# A nanobody against Spirosoma XisI, substitution by substitution

The starting design was a nanobody (VHH) modelled against the XisI protein of Spirosoma. The target sequence may represent just one domain of that protein.

Target sequence: MDTVSHYRQLIRHQLTEYASYSVGQPVRDDVVFDSDRDRYMLVSMGWDGLKHIVQPIIRIDIIDEKVWVQEDNTDRSVTDALVAAGIPKQAIVLGFHPEHLRQHTGYAVS

Starting nanobody: QVQLVETGGGLVQPGGSLRLSCTASGFTFSIYGMTWYRQAPGKQRELVAVIRSGDNSTNYTDSVRGRFTISRDNTKNMVYLQMNSLKPEDTAVYYCNVLGSDSWGQGTQVTVSS

Residues are numbered sequentially along each chain, not by an antibody scheme. Every structure and every change in binding described here was predicted by computation, and none was observed experimentally.

The nanobody lay along a helical stretch of the target and the loop beyond it. In CDR1, Tyr32 hydrogen-bonded to target Gln9, and both it and Gly33 touched target His13. In CDR2, Val50, Arg52, Ser53, Ser57 and Asn59 between them covered target Glu17, Ser20, Tyr21 and Val23. Framework Leu47 also met Val23, while CDR3 set Leu99 against target Thr16, Glu17 and Ser20.

Each trial altered the working design, meaning the best one so far, and was compared with it.

## CDR2 near target Tyr21

Trial 1, D55L, ranked far worse. Binder Asp55 had only grazed target Tyr21 and Arg76, yet with leucine the model found no convincing placement for the nanobody. Such light contacts explain little. The aspartate may have helped shape the CDR2 turn or offered a favorable charge near Arg76.

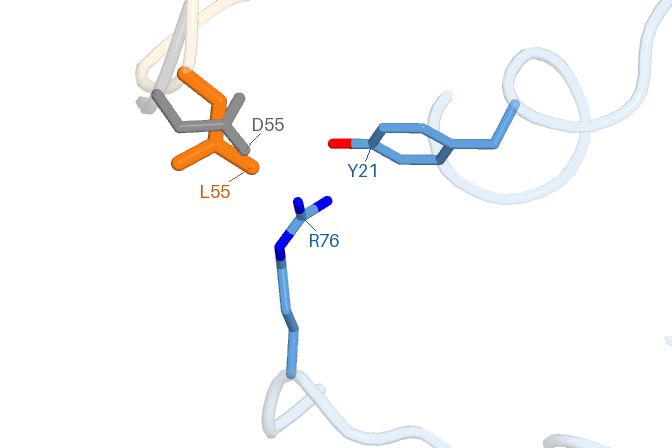
D55L is shown near target Tyr21 and Arg76, with the old side chain gray, the new one orange and target residues blue. Only one of the repeated predictions is pictured each time, with dashes for its possible hydrogen bonds; the text goes by what most predictions agree on, which may be fewer bonds.

R52A, in trial 2, also ranked far worse. Binder Arg52 had rested against target Glu17 and Tyr21 and hydrogen-bonded to Ser20, including its backbone. Arginine combines a long packing surface with a tip rich in hydrogen-bond donors. Alanine offers neither, which probably explains why no reliable complex emerged.

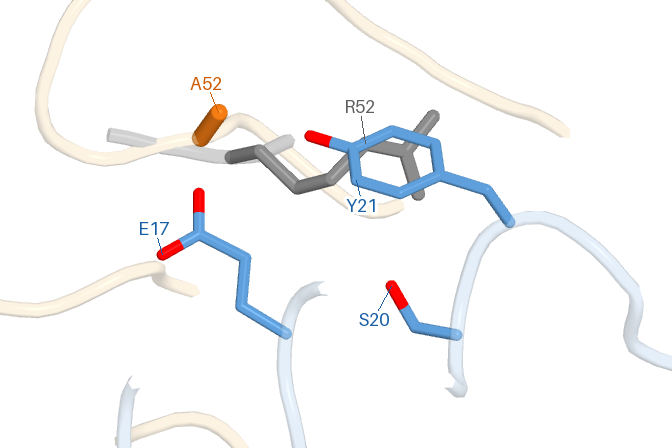
R52A is shown with target Glu17, Ser20 and Tyr21.

## The loops around target His13 and Glu17

In trial 3, I31T ranked better and entered the working design. Binder Ile31 had merely brushed target Leu10, His13 and Ala85, whereas Thr31 made a backbone hydrogen bond to His13. Because that bond used the main chain, the smaller, more polar side chain may have helped indirectly, by letting CDR1 settle.

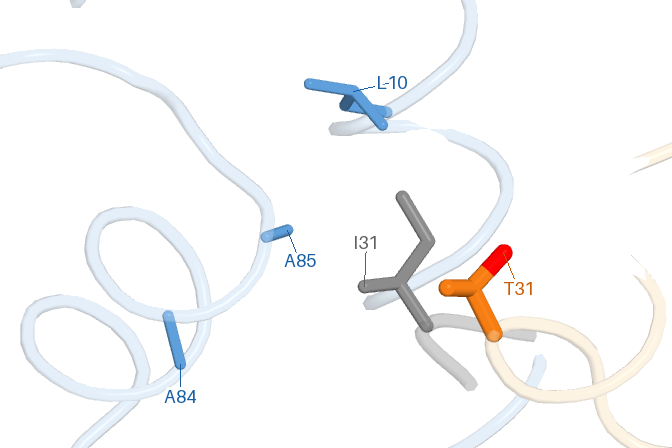
I31T is shown with target Leu10, Ala84 and Ala85.

Trial 4 paired Y32S with G33D and ranked far worse. Binder Tyr32 had bonded to target Gln9 and leaned on His13, and the Gly33 backbone was by then bonded to target Glu17. The variant had no dependable pose. Losing the ring or placing an acid near Glu17 could each have been responsible.

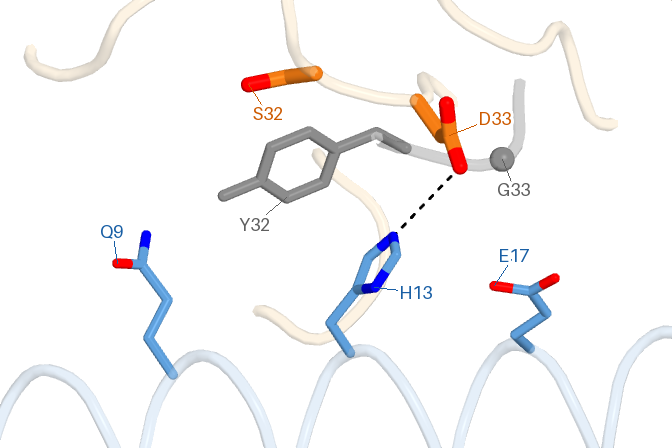
Y32S and G33D are shown with target Gln9, His13 and Glu17.

With S53K and L99F, trial 5 ranked far better, and both were carried forward. Binder Ser53 had hydrogen-bonded to target Glu17; Lys53 formed a salt bridge with it and also lay against His13. Phe99 kept the leucine's contacts with target Thr16, Glu17 and Ser20 and reached His13 as well. The Gly100 backbone gained a bond to Thr16, while Gly33 lost its bond to Glu17. Complementary charge and a broader packing surface both plausibly suited the helix, but this trial could not divide the credit.

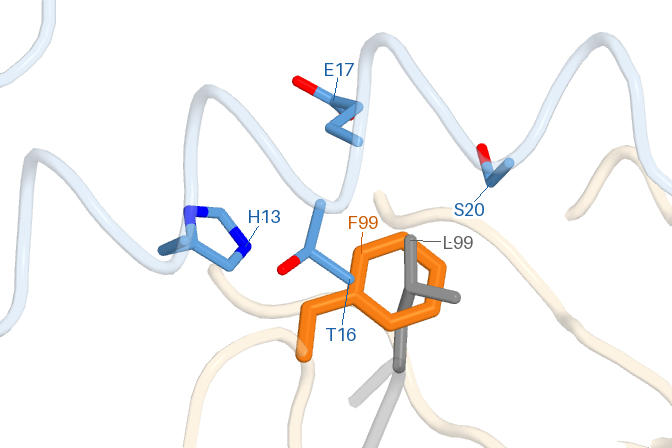
L99F is shown with target His13, Thr16, Glu17 and Ser20.

Y32R ranked about level in trial 6, so Tyr32 stayed. Arginine preserved the tyrosine's packing on target His13 and added a hydrogen bond to it, but binder Gly33 and Phe99 lost their own contacts with that histidine. The gain and the losses may have cancelled.

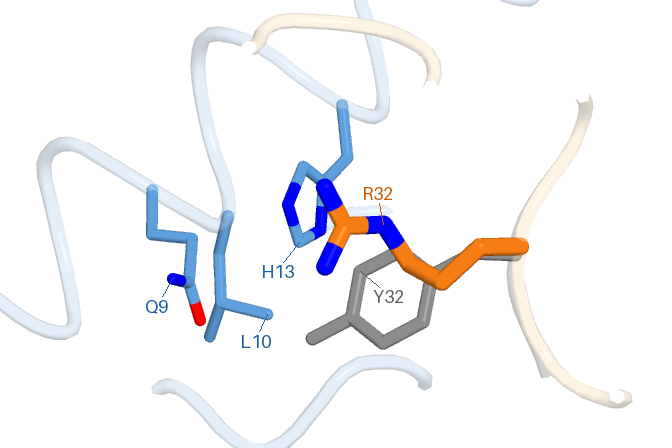
Y32R is shown with target Gln9, Leu10 and His13.

## CDR3 and the neighboring CDR1

Trial 7 introduced F99H, which ranked far worse. The histidine still touched target Thr16 and Glu17 and hydrogen-bonded to the latter, but gave up the phenylalanine's packing on His13 and Ser20. Binder Gly33 regained its bond to Glu17, while Lys53 lost its salt bridge. The new hydrogen bonds appeared a poor exchange for broad nonpolar packing and a charge pair.

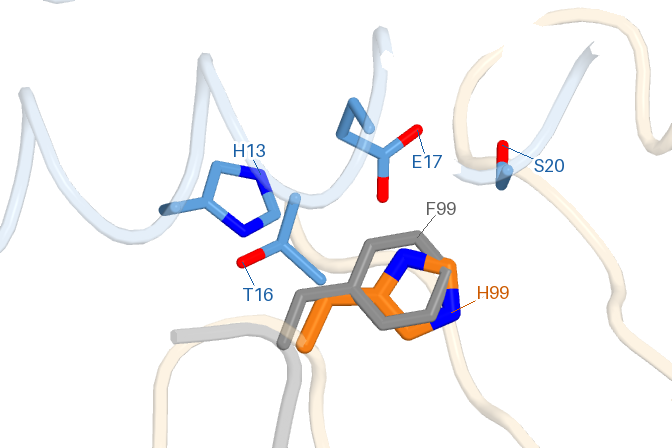
F99H is shown with target His13, Thr16, Glu17 and Ser20.

The G100N variant of trial 8 ranked far worse and could not be placed with confidence. Binder Gly100 had bonded to target Thr16 through its backbone. Glycine allows close approach and unusual backbone angles, and asparagine may have compromised either.

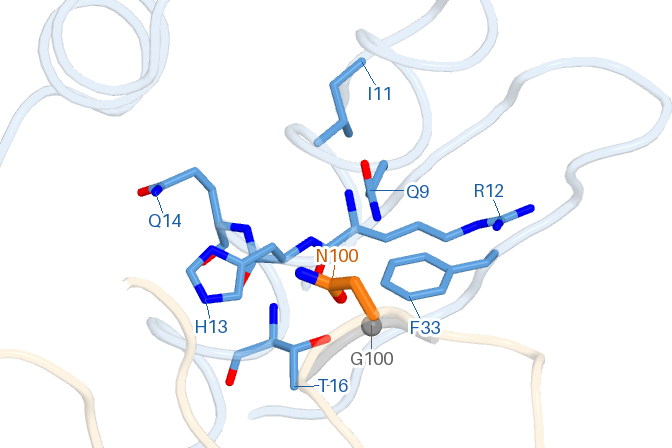
G100N is laid onto the earlier design's pose, near target Arg12, His13 and Thr16.

Together, G33I and F99L ranked far worse in trial 9. Binder Gly33 had held target His13 through its backbone, and Phe99 had spanned the helix from His13 to Ser20. No trustworthy pose remained. A branched side chain at 33 may have crowded the helix while leucine covered less of it, though the effects were not separated.

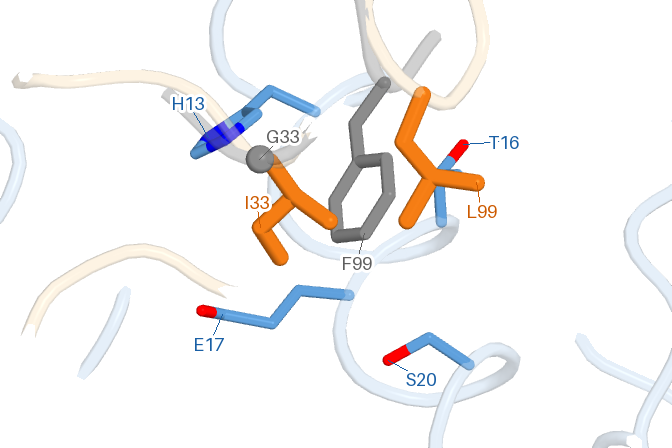
G33I and F99L are laid onto the earlier design's pose, with target His13, Thr16, Glu17 and Ser20.

Trial 10, combining K53H and G100Y, ranked far worse. Binder Lys53 had engaged target His13 and Glu17, and Gly100 had bonded to Thr16, but the variant's placement was uncertain. Histidine is shorter than lysine and mostly uncharged, so it is a weaker salt-bridge partner. Tyrosine also added bulk where asparagine had already fared badly.

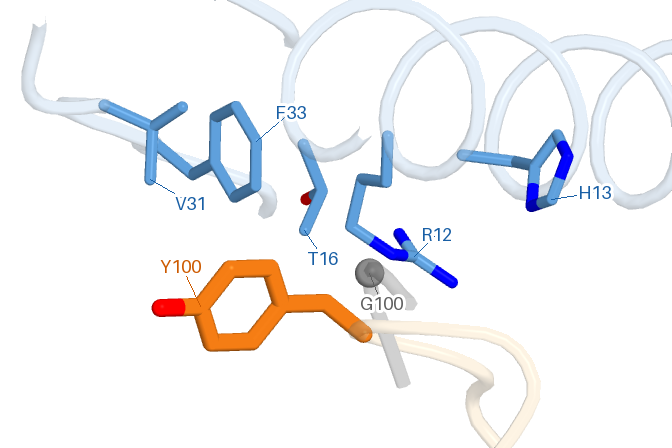
G100Y is shown with nearby target residues, including Arg12, His13 and Thr16.

For Y32H with F99V, in trial 11, the ranking was far worse. Both original binder rings had rested on target His13, and the model could not settle on a complex once they were replaced. Valine seemed too short to span the surface Phe99 had covered, although the histidine's role remained open.

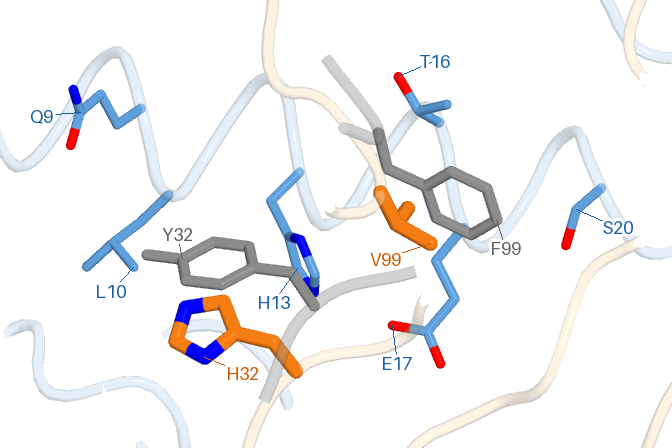
Y32H and F99V are shown with target Gln9, Leu10, His13, Thr16, Glu17 and Ser20.

Trial 12 paired Y32H with V98S and ranked better, so both joined the working design. Binder His32 lay against target His13 as tyrosine had, and neither valine nor serine at 98 touched the target consistently. These contacts did not explain the gain, and neither substitution was tested alone. Histidine was clearly tolerable at 32 in this setting, which made F99V the likelier problem in trial 11.

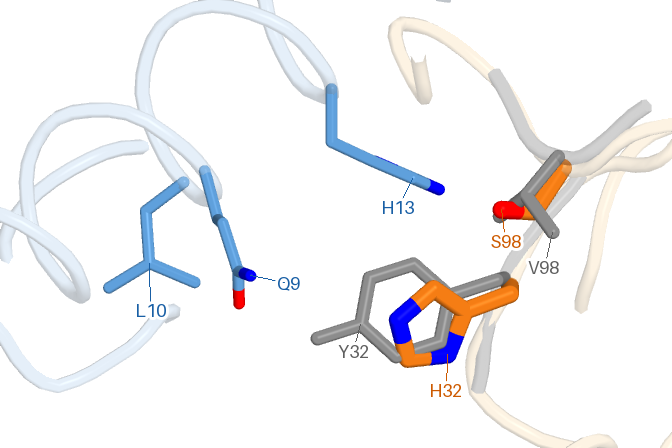
Y32H and V98S are shown with target Gln9, Leu10 and His13.

On its own, G33N ranked far worse in trial 13. Binder Gly33 had made a backbone bond to target His13, and asparagine left no credible pose. With Phe99 occupying the same stretch of helix, there may have been little room for a side chain here.

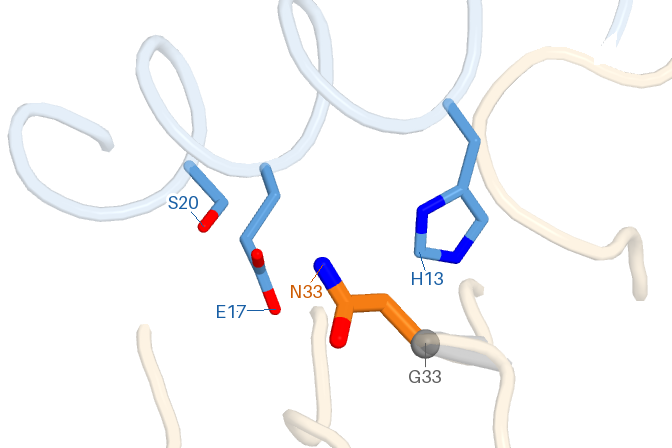
G33N is laid onto the earlier design's pose, with target His13, Glu17 and Ser20.

## From target Arg12 to Val23

Trial 14 brought N59L and S101A, and it ranked far worse, with no reliable placement. Binder Asn59 had packed against target Tyr21 and Val23 and hydrogen-bonded to their backbones, whereas Ser101 had only skimmed Arg12. Leucine's side chain cannot make such bonds, so N59L was the stronger suspect, though it was not isolated.

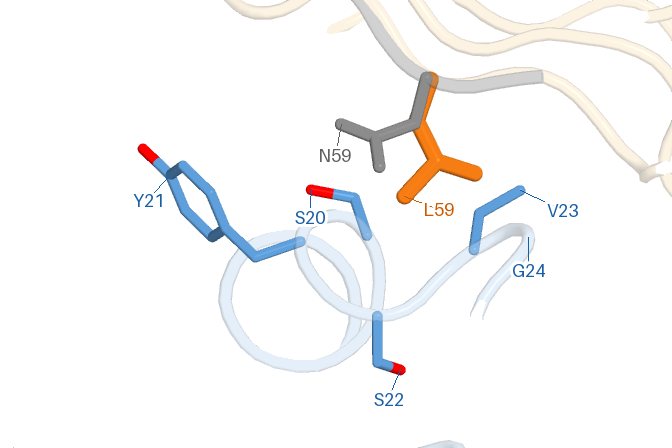
N59L is laid onto the earlier design's pose, near target Tyr21, Val23 and Gly24.

V50T with G100R ranked far worse in trial 15. Binder Val50 had sat against target Ser20, and the Gly100 backbone was now bonded to target Arg12. The variant lacked a well-defined pose. Threonine made a nonpolar contact more polar, while arginine brought bulk and positive charge near Arg12, and either could have hurt.

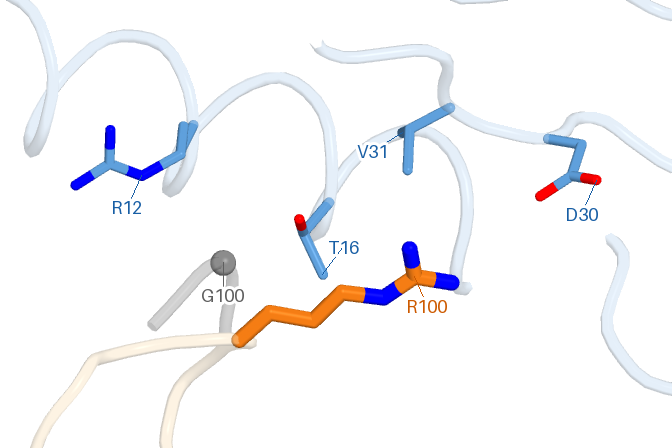
G100R is shown with target Arg12, Thr16, Asp30 and Val31.

Trial 16 made the single substitution F99L and ranked far worse. Leucine retained target Thr16, Glu17 and Ser20 but no longer reached His13, and binder Gly100 lost its bond to Arg12. This reversal isolated the value of Phe99 in the working design. Its ring probably both covered His13 and positioned the adjoining backbone.

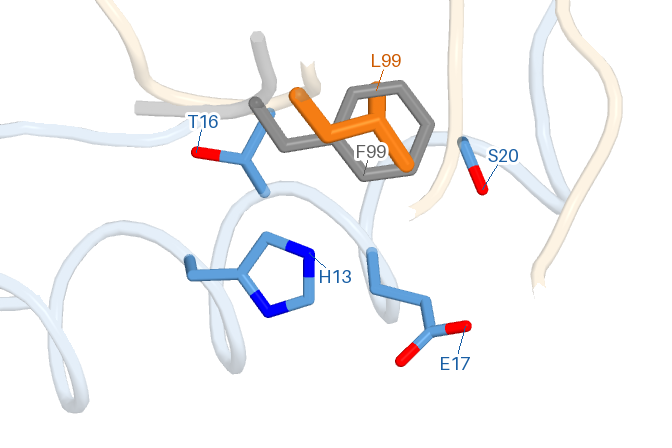
F99L is shown with target His13, Thr16, Glu17 and Ser20.

The combination of F99H and G100Y in trial 17 ranked far worse. Binder Phe99 had covered the helix and Gly100 had bonded to target Arg12, but no convincing complex formed without them. This agreed with the earlier result for His99 and with the apparent difficulty of fitting a side chain at 100.

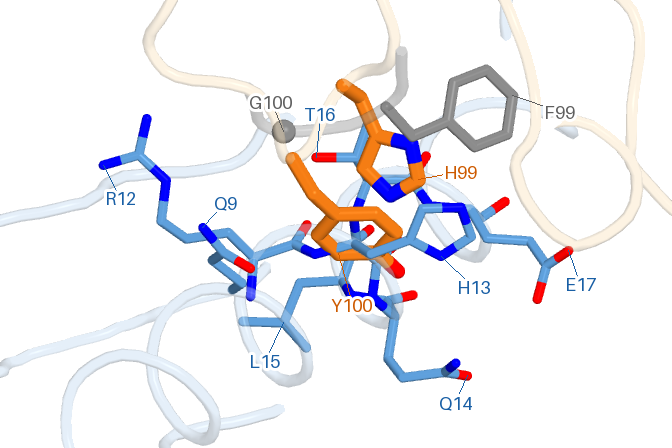
F99H and G100Y are laid onto the earlier design's pose, near target Arg12, His13, Thr16 and Glu17.

In trial 18, G33L with F99G ranked worse. Binder Leu33 kept the backbone bond to target His13 and added packing on Glu17. Gly99 traded the ring's contacts for a backbone-to-backbone bond with His13, and Lys53 lost its packing on that residue. Removing the ring may have made room for leucine at 33, a partial compensation that would explain why the decline was milder than for F99L.

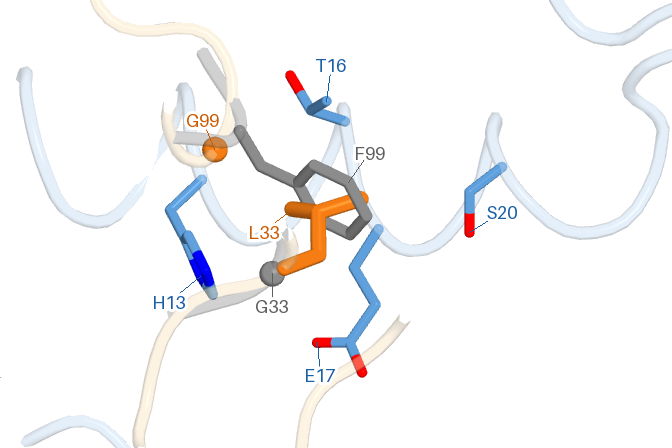
G33L and F99G are shown with target His13, Thr16, Glu17 and Ser20.

## The interface as a whole

The best design overall was the one from trial 12, carrying I31T, Y32H, S53K, V98S and L99F. It ranked far better than the start, and its interface was predicted with confidence.

Final nanobody: QVQLVETGGGLVQPGGSLRLSCTASGFTFSTHGMTWYRQAPGKQRELVAVIRKGDNSTNYTDSVRGRFTISRDNTKNMVYLQMNSLKPEDTAVYYCNSFGSDSWGQGTQVTVSS

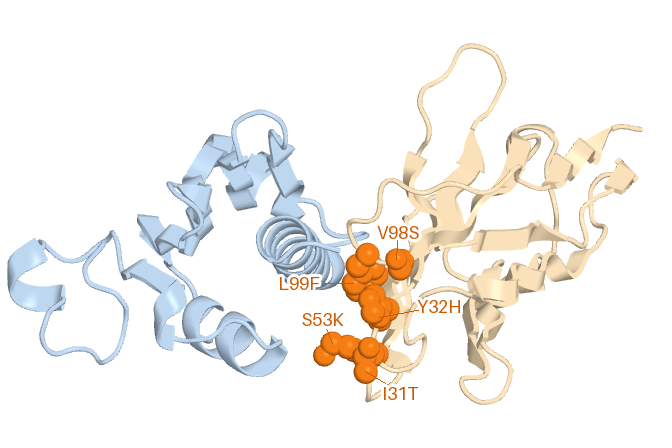
The final complex is shown with the target pale blue, the binder pale orange and the side chains that differ from the start as orange spheres.

The predictions favored a binder that covered the helical face from target Arg12 to Tyr21. At the center, they preferred a large nonpolar ring, Phe99, across target His13, Thr16, Glu17 and Ser20. Glycines at binder 33 and 100 supplied backbone bonds to His13 and Arg12. Arg52 provided packing and hydrogen bonds around Ser20, and Lys53 paired with Glu17, though its benefit was never isolated. Position 32 accepted tyrosine, arginine or histidine against His13, and threonine was preferred to isoleucine at 31.

Toward the target's loop, the favored design kept the amide of Asn59 for the backbones of Tyr21 and Val23, and nonpolar Val50 and Leu47 against Ser20 and Val23. Framework Arg65 bonded to the backbone of target Gly24.

The changes to avoid, according to these predictions, were smaller or more polar residues at 99, side chains at 100, side chains at 33 while Phe99 was present, truncation of Arg52, and leucine in place of Asp55.